The target is a bacterial plasmid stabilization protein, or possibly one domain of it, and the binder is a nanobody.

Target sequence: MQIEYRKKFLKQLAELPITVRPKIEQFVFEGLIKANSVFELGKVEKMQGYDGFYKVRFGDYRVGLIIKDDLVVVATVMHRKEIYKFFP

Starting nanobody: QVQLQESGGGLVQAGGSLRLSCAASGYTFDPDLMAWYRQAPGKEREFVAAIISTGATYYADSVKGRFTISRDNAKNTVYLQMNSLKPEDTAVYYCAASIFVRGRNRLYWGQGTQVTVSS

Folding the sequences together gives this model.
Amino acid sequence: MQIEYRKKFLKQLAELPITVRPKIEQFVFEGLIKANSVFELGKVEKMQGYDGFYKVRFGDYRVGLIIKDDLVVVATVMHRKEIYKFFP
Amino acid sequence: QVQLQESGGGLVQAGGSLRLSCAASGYTFDPDLMAWYRQAPGKEREFVAAIISTGATYYADSVKGRFTISRDNAKNTVYLQMNSLKPEDTAVYYCAASIFVRGRNRLYWGQGTQVTVSS
């Protein structure tokens, strides 16, 4: 499984509240690296109406993923109230 | 071609220190992320530390307070200062970088450098 971290995601990650950021760091920097498929990690939900676009919930925050073949793009992380405006 | 070269590994006694270096080469040396991972024999590769373009740093719980990641943009190099080393830190250490190439950020890996901590 190949992983891409978008610049936008990395900037957003650095701005997250301390209460949620460690959980998201563990998912993207360790969980994804260790997995053979992102779906092994659980809690990955397809975004309604968009093929290849997924989200993962962390409290009030959502990590947006783009998945194509064996490529996983970590695209964004936003508050649940904002992600549907900007992702996809 | 983007290439990552680790150096600074070796044999050290418990309680000692080592400094790992990872030099990147290629047209686009402004990585959005530089990271260190490690893999001990018979274990899965695990995250150690990362530094992103804003200067923010991230550490695995097992190394917090003992390891420090830093970067020198003028030398295109990232460092991992490892203090208070323990036998359980023994592993091959891999440098990784997220680098913008041909319209995409791609994750590149180095070949690894061996760190052995004897009791």

The site is largely helical, with an adjoining strand. Target residues L10, L13, F29 and I33 offer a hydrophobic surface, accompanied by the charged E4, K7, E25 and K34. The nanobody engages it with all three CDR loops and with framework residues Y37, E44, F47 and W109. Numbering runs sequentially along each chain, without an antibody scheme.

All structures and binding effects described here come from computation, and none has been measured at the bench. Each mutant is made from, and compared with, the baseline, meaning the best nanobody so far.

With L107Y, in CDR3, predicted affinity falls sharply. The leucine rests against target Y5, whereas the mutant cannot be placed reliably on the target. Tyrosine may be too bulky here.

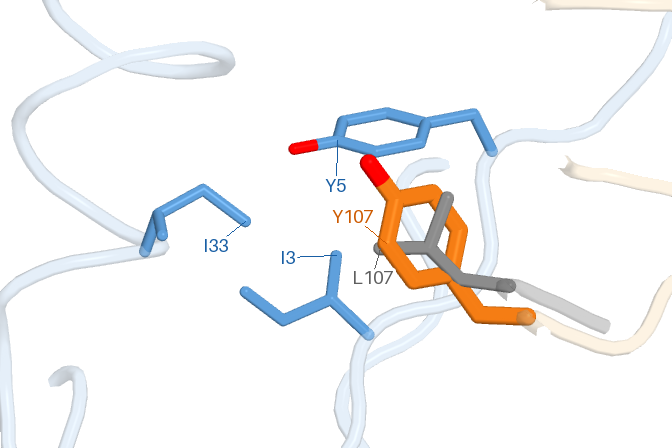
L107Y near target I3, Y5 and I33, with the old side chain gray, the new one orange and target residues blue. Here and below, any dashes link polar atoms that lie close in one sampled model; some don't hold up in repeat predictions, and the text doesn't count them.

Y58H changes CDR2, and predicted affinity rises, making this the baseline. The tyrosine touches target L13, E25 and F29 and hydrogen-bonds to the A14 backbone. Histidine keeps the E25 and F29 contacts and forms a hydrogen bond to E25, so its polar atoms may be better matched. Elsewhere, binder L33 gains target Y5, while binder E44 loses its salt bridge to K34 and binder N105 leaves E4.

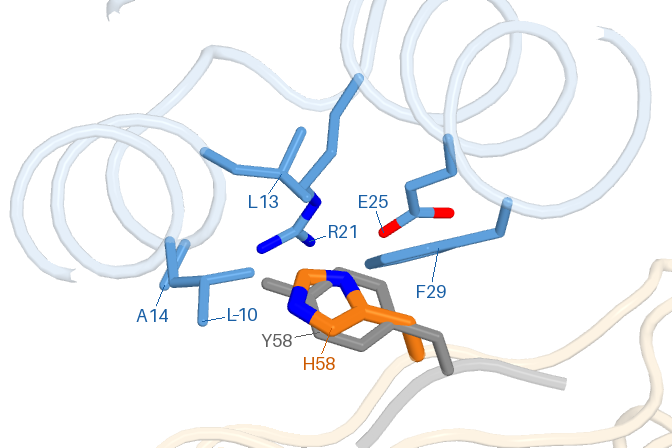
Y58H among target L13, A14, E25 and F29.

Predicted affinity falls steeply with N105H. This CDR3 asparagine lies against target Y5, while histidine meets R6 and K7 instead. Trading an aromatic neighbor for basic ones appears to be a poor exchange.

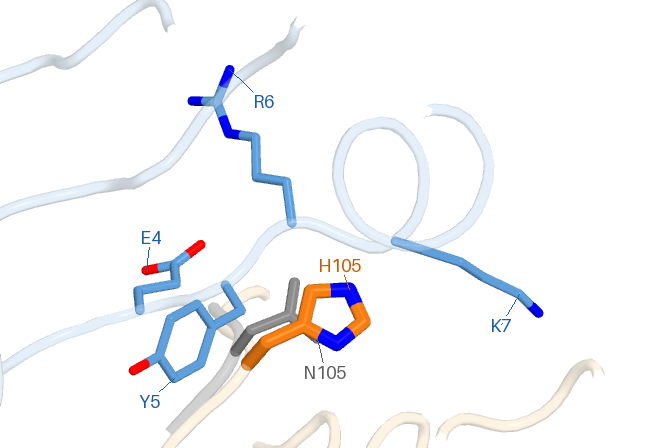
N105H beside target E4, Y5, R6 and K7.

R104Y, next door in CDR3, brings a large fall in predicted affinity. Arginine contacts target E4, and the mutant has no dependable modelled position. Losing a positive charge beside that glutamate is a plausible cause.

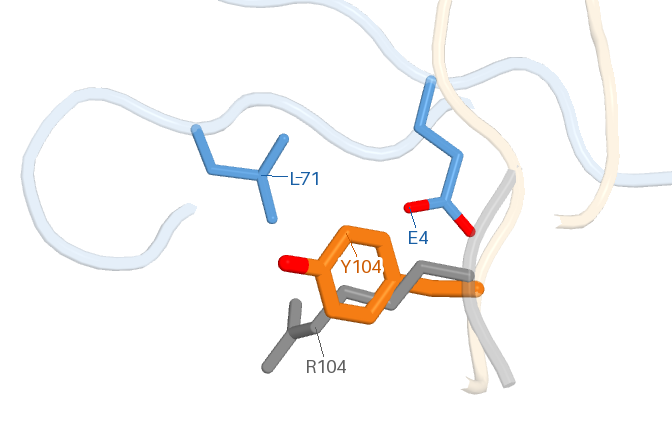
R104Y with target E4 and L71.

With S53D, predicted affinity rises, and the replacement joins Y58H in the baseline. This CDR2 serine has no consistent partner, but aspartate forms a salt bridge with target K7. The gain may come from reaching a lysine that serine leaves unengaged.

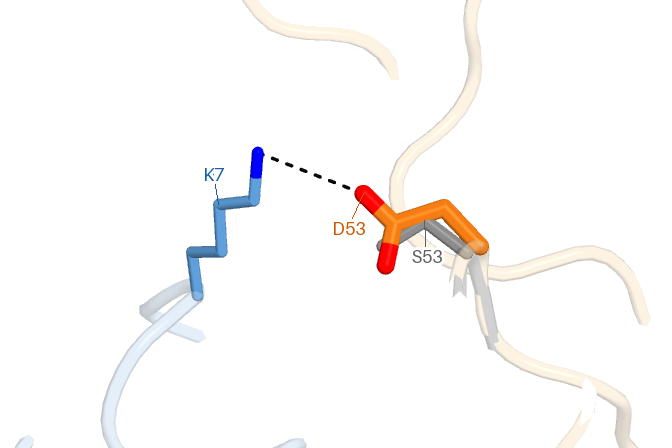
S53D beside target K7.

The pair I52F+R104N makes predicted affinity fall sharply. In the baseline, CDR2 residue I52 sits against target L10, while binder R104 touches target L71 and forms a salt bridge with E4. The mutant's placement is uncertain. Crowding by phenylalanine, loss of the charge, or both could be responsible.

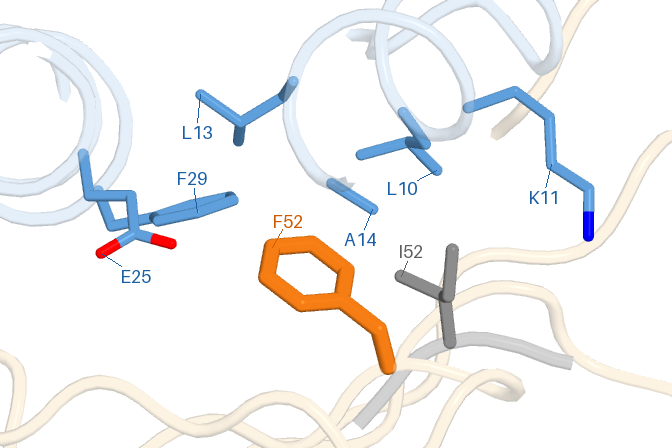
I52F near target L10, K11, L13 and A14.

L107Y is tried on the updated baseline, and predicted affinity again falls a long way. Leucine now only grazes target I3 and I33, yet tyrosine yields no trustworthy complex. A light contact need not mean there is room for a ring.

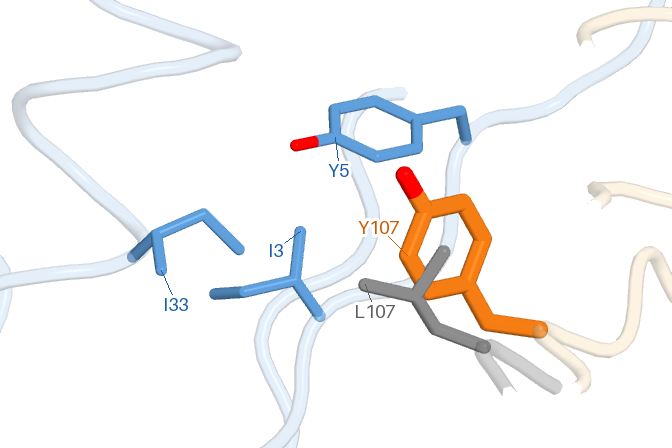
L107Y with target I3, Y5 and I33.

Repeating R104Y on this baseline gives another steep fall in predicted affinity. No clear binding arrangement emerges. Tyrosine cannot reproduce arginine's salt bridge with target E4, which supports a role for the charge.

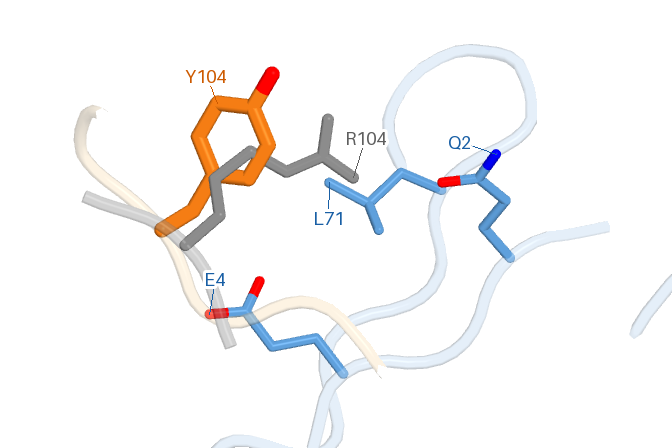
R104Y near target Q2, E4 and L71.

For S98R, in CDR3, predicted affinity falls heavily. Serine just brushes target Y5, and the mutant's position is unresolved. A long, charged side chain may not fit, particularly near target R6 and K7.

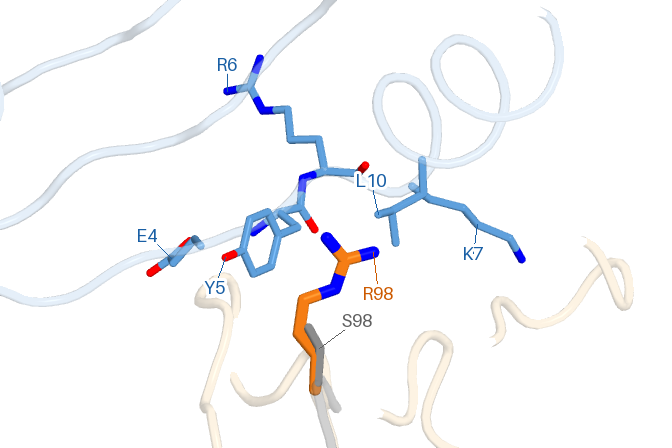
S98R laid onto the baseline's pose, near target Y5, R6 and K7.

Predicted affinity falls with T54N, in CDR2. Neither side chain holds a lasting contact with the target. Binder N105 loses its contact with target Y5, suggesting an indirect effect, but nothing at position 54 itself explains the result.

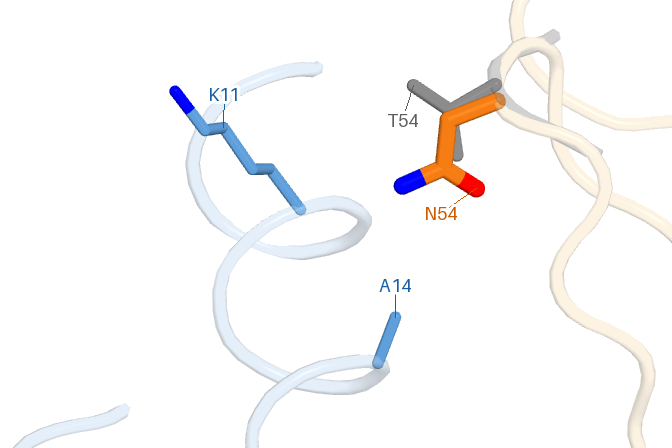
T54N beside target K11 and A14.

H58N makes predicted affinity fall markedly. Histidine in this baseline touches target L13, E25 and F29 and hydrogen-bonds to E25, while the mutant cannot be positioned with confidence. Asparagine can also form hydrogen bonds, so the missing ring surface is the likelier problem.

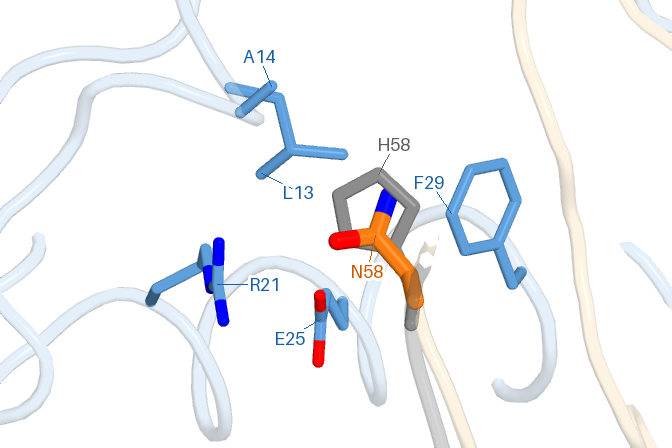
H58N among target L13, E25 and F29.

With I52P, predicted affinity falls far below the baseline. Isoleucine supplies a hydrophobic contact with target L10, and no reliable complex is found with proline. Its constrained backbone and missing amide hydrogen may distort CDR2.

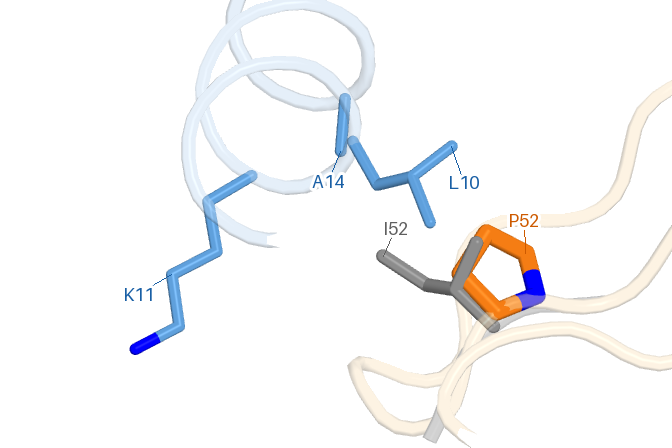
I52P near target L10, K11 and A14.

D32L+L33Y alters CDR1, and predicted affinity falls sharply. Binder D32 lies against target K7, and binder L33 nestles among target Y5, L10 and F29. The mutant's contacts are uncertain. Tyrosine could overfill that space or leucine could suit the lysine poorly, and the effects cannot be separated.

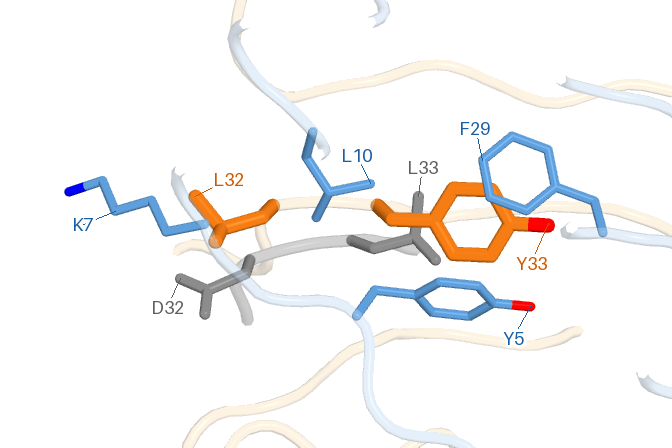
D32L+L33Y with target Y5, K7, L10 and F29.

With F29S+H58F, predicted affinity rises sharply, and both replacements enter the baseline. The binder's own position 29, in CDR1, has no persistent target contact before or after. At 58, phenylalanine gives up the hydrogen bond but still touches target L13, E25 and F29, and adds A14 and R21. Broader nonpolar packing is a plausible explanation, although F29S may also contribute. The gain comes despite binder E46 now lying near the similarly charged target E30.

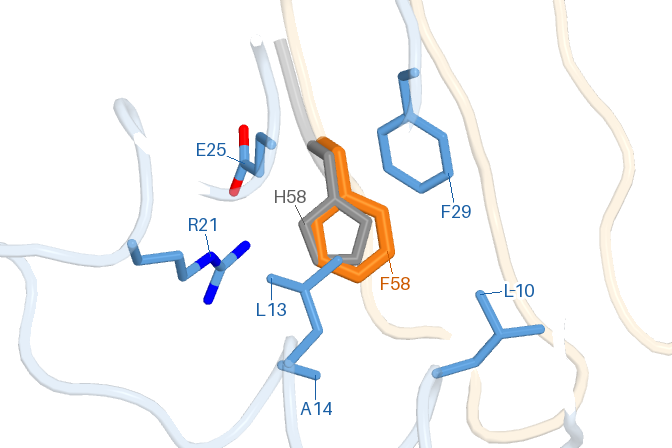
H58F among target L13, A14, R21, E25 and F29.

L33D produces a large fall in predicted affinity. Leucine's partners are target Y5, L10 and F29, and the mutant finds no convincing placement. Burying a carboxylate among those side chains would probably cost hydration without offering an opposite charge in return.

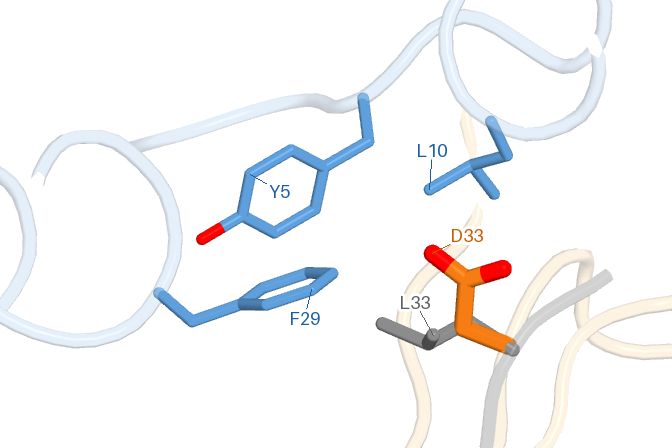
L33D laid onto the baseline's pose, near target Y5, L10 and F29.

F58Y restores the starting residue, and predicted affinity falls steeply. Tyrosine retains target L13, R21, E25 and F29 but loses A14, while binder L33 loses target Y5. Only a hydroxyl distinguishes the two designs, so this comparison isolates a preference for phenylalanine over tyrosine. The hydroxyl may keep the ring from seating well.

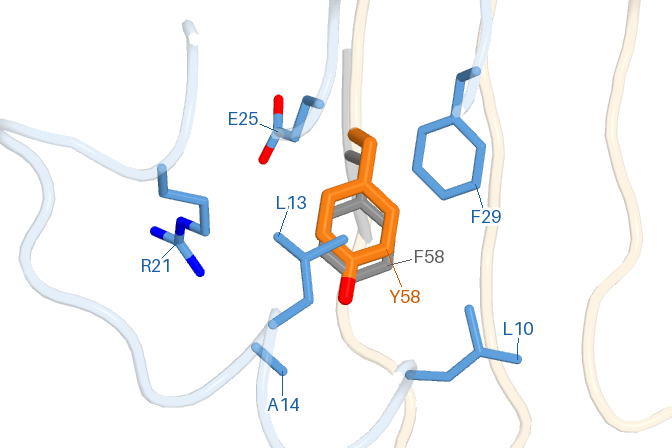
F58Y among target L13, A14, R21, E25 and F29.

D32S leaves predicted affinity about level, and the baseline keeps aspartate. Both side chains touch target K7, and binder N105 gains a contact with target E4. A negative charge at 32 seems dispensable here, perhaps because binder D53 already pairs with the lysine.

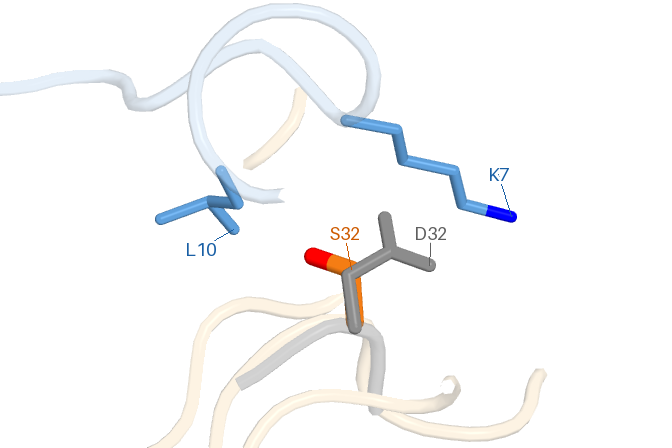
D32S beside target K7 and L10.

Predicted affinity falls with I52L+F58M. Leucine preserves the contact with target L10, but methionine keeps only L13, E25 and F29, losing A14 and R21. Elsewhere, binder D32 gains a salt bridge to target K7, target Y5 gains binder L107 but loses L33, and binder E46 is no longer close to target E30. A flexible chain may cover this surface less well than a ring, though I52L could share the blame.

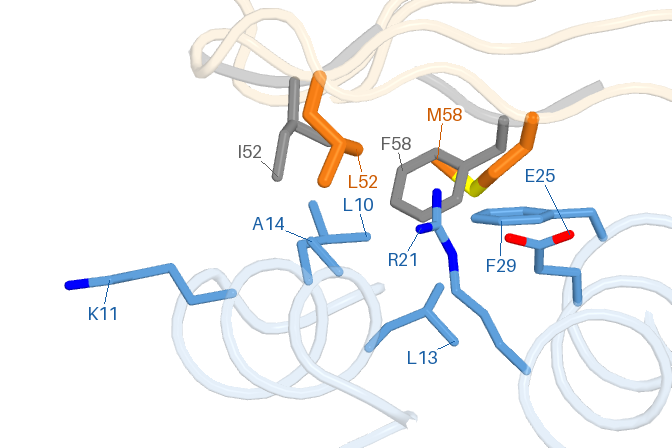
I52L+F58M near target L10, L13, A14, R21, E25 and F29.

With D53T, predicted affinity is essentially unchanged, so aspartate stays. Threonine loses the salt bridge and only skims target K7. Meanwhile, binder T54 gains target K11, and binder E46 no longer sits near target E30. These shifts may compensate, and the salt bridge appears not to be essential.

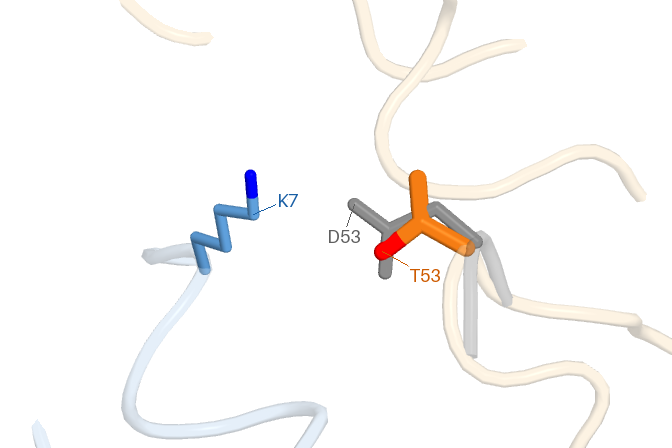
D53T beside target K7.

The best design overall carries F29S+S53D+Y58F relative to the start. Its predicted affinity is far higher, and its interface is modelled with confidence.

Final nanobody: QVQLQESGGGLVQAGGSLRLSCAASGYTSDPDLMAWYRQAPGKEREFVAAIIDTGATFYADSVKGRFTISRDNAKNTVYLQMNSLKPEDTAVYYCAASIFVRGRNRLYWGQGTQVTVSS

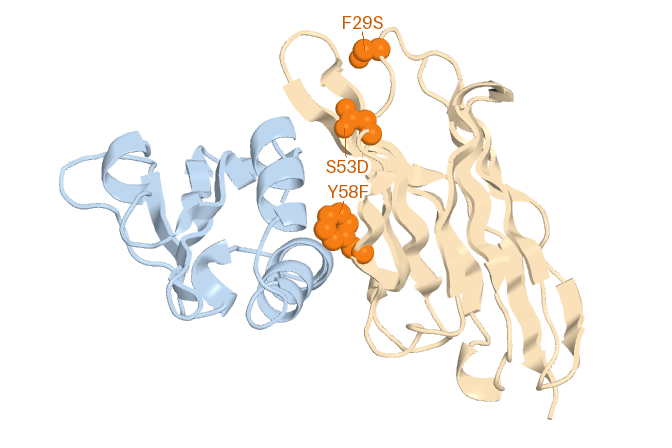
The final complex, with the target pale blue, the binder pale orange and side chains that differ from the start as orange spheres.

Against this target, the predictions favor closely fitted hydrophobic side chains supported by complementary charges. Binder position 58 does best with phenylalanine, spanning target L13, A14, R21, E25 and F29. Aliphatic residues suit binder positions 33 and 52, where leucine meets target Y5, L10 and F29 and isoleucine meets L10. Framework Y37, F47 and W109 cover target F29 and I33, and binder E44 pairs with target K34, although these positions are untested.

Along the target strand, the predictions favor binder R104 opposite E4 and binder N105 against Y5. Near target K7 there is more freedom: aspartate beats serine at binder position 53, threonine does about as well as aspartate, and position 32 accepts aspartate or serine.

The changes to avoid, by these predictions, are tyrosine or asparagine at 58, a negative charge at 33, proline at 52, asparagine at 54 and loss of the arginine at 104. The larger side chains tried at 98, 105 and 107 also fare badly, even where the original residue makes only slight contact with the target.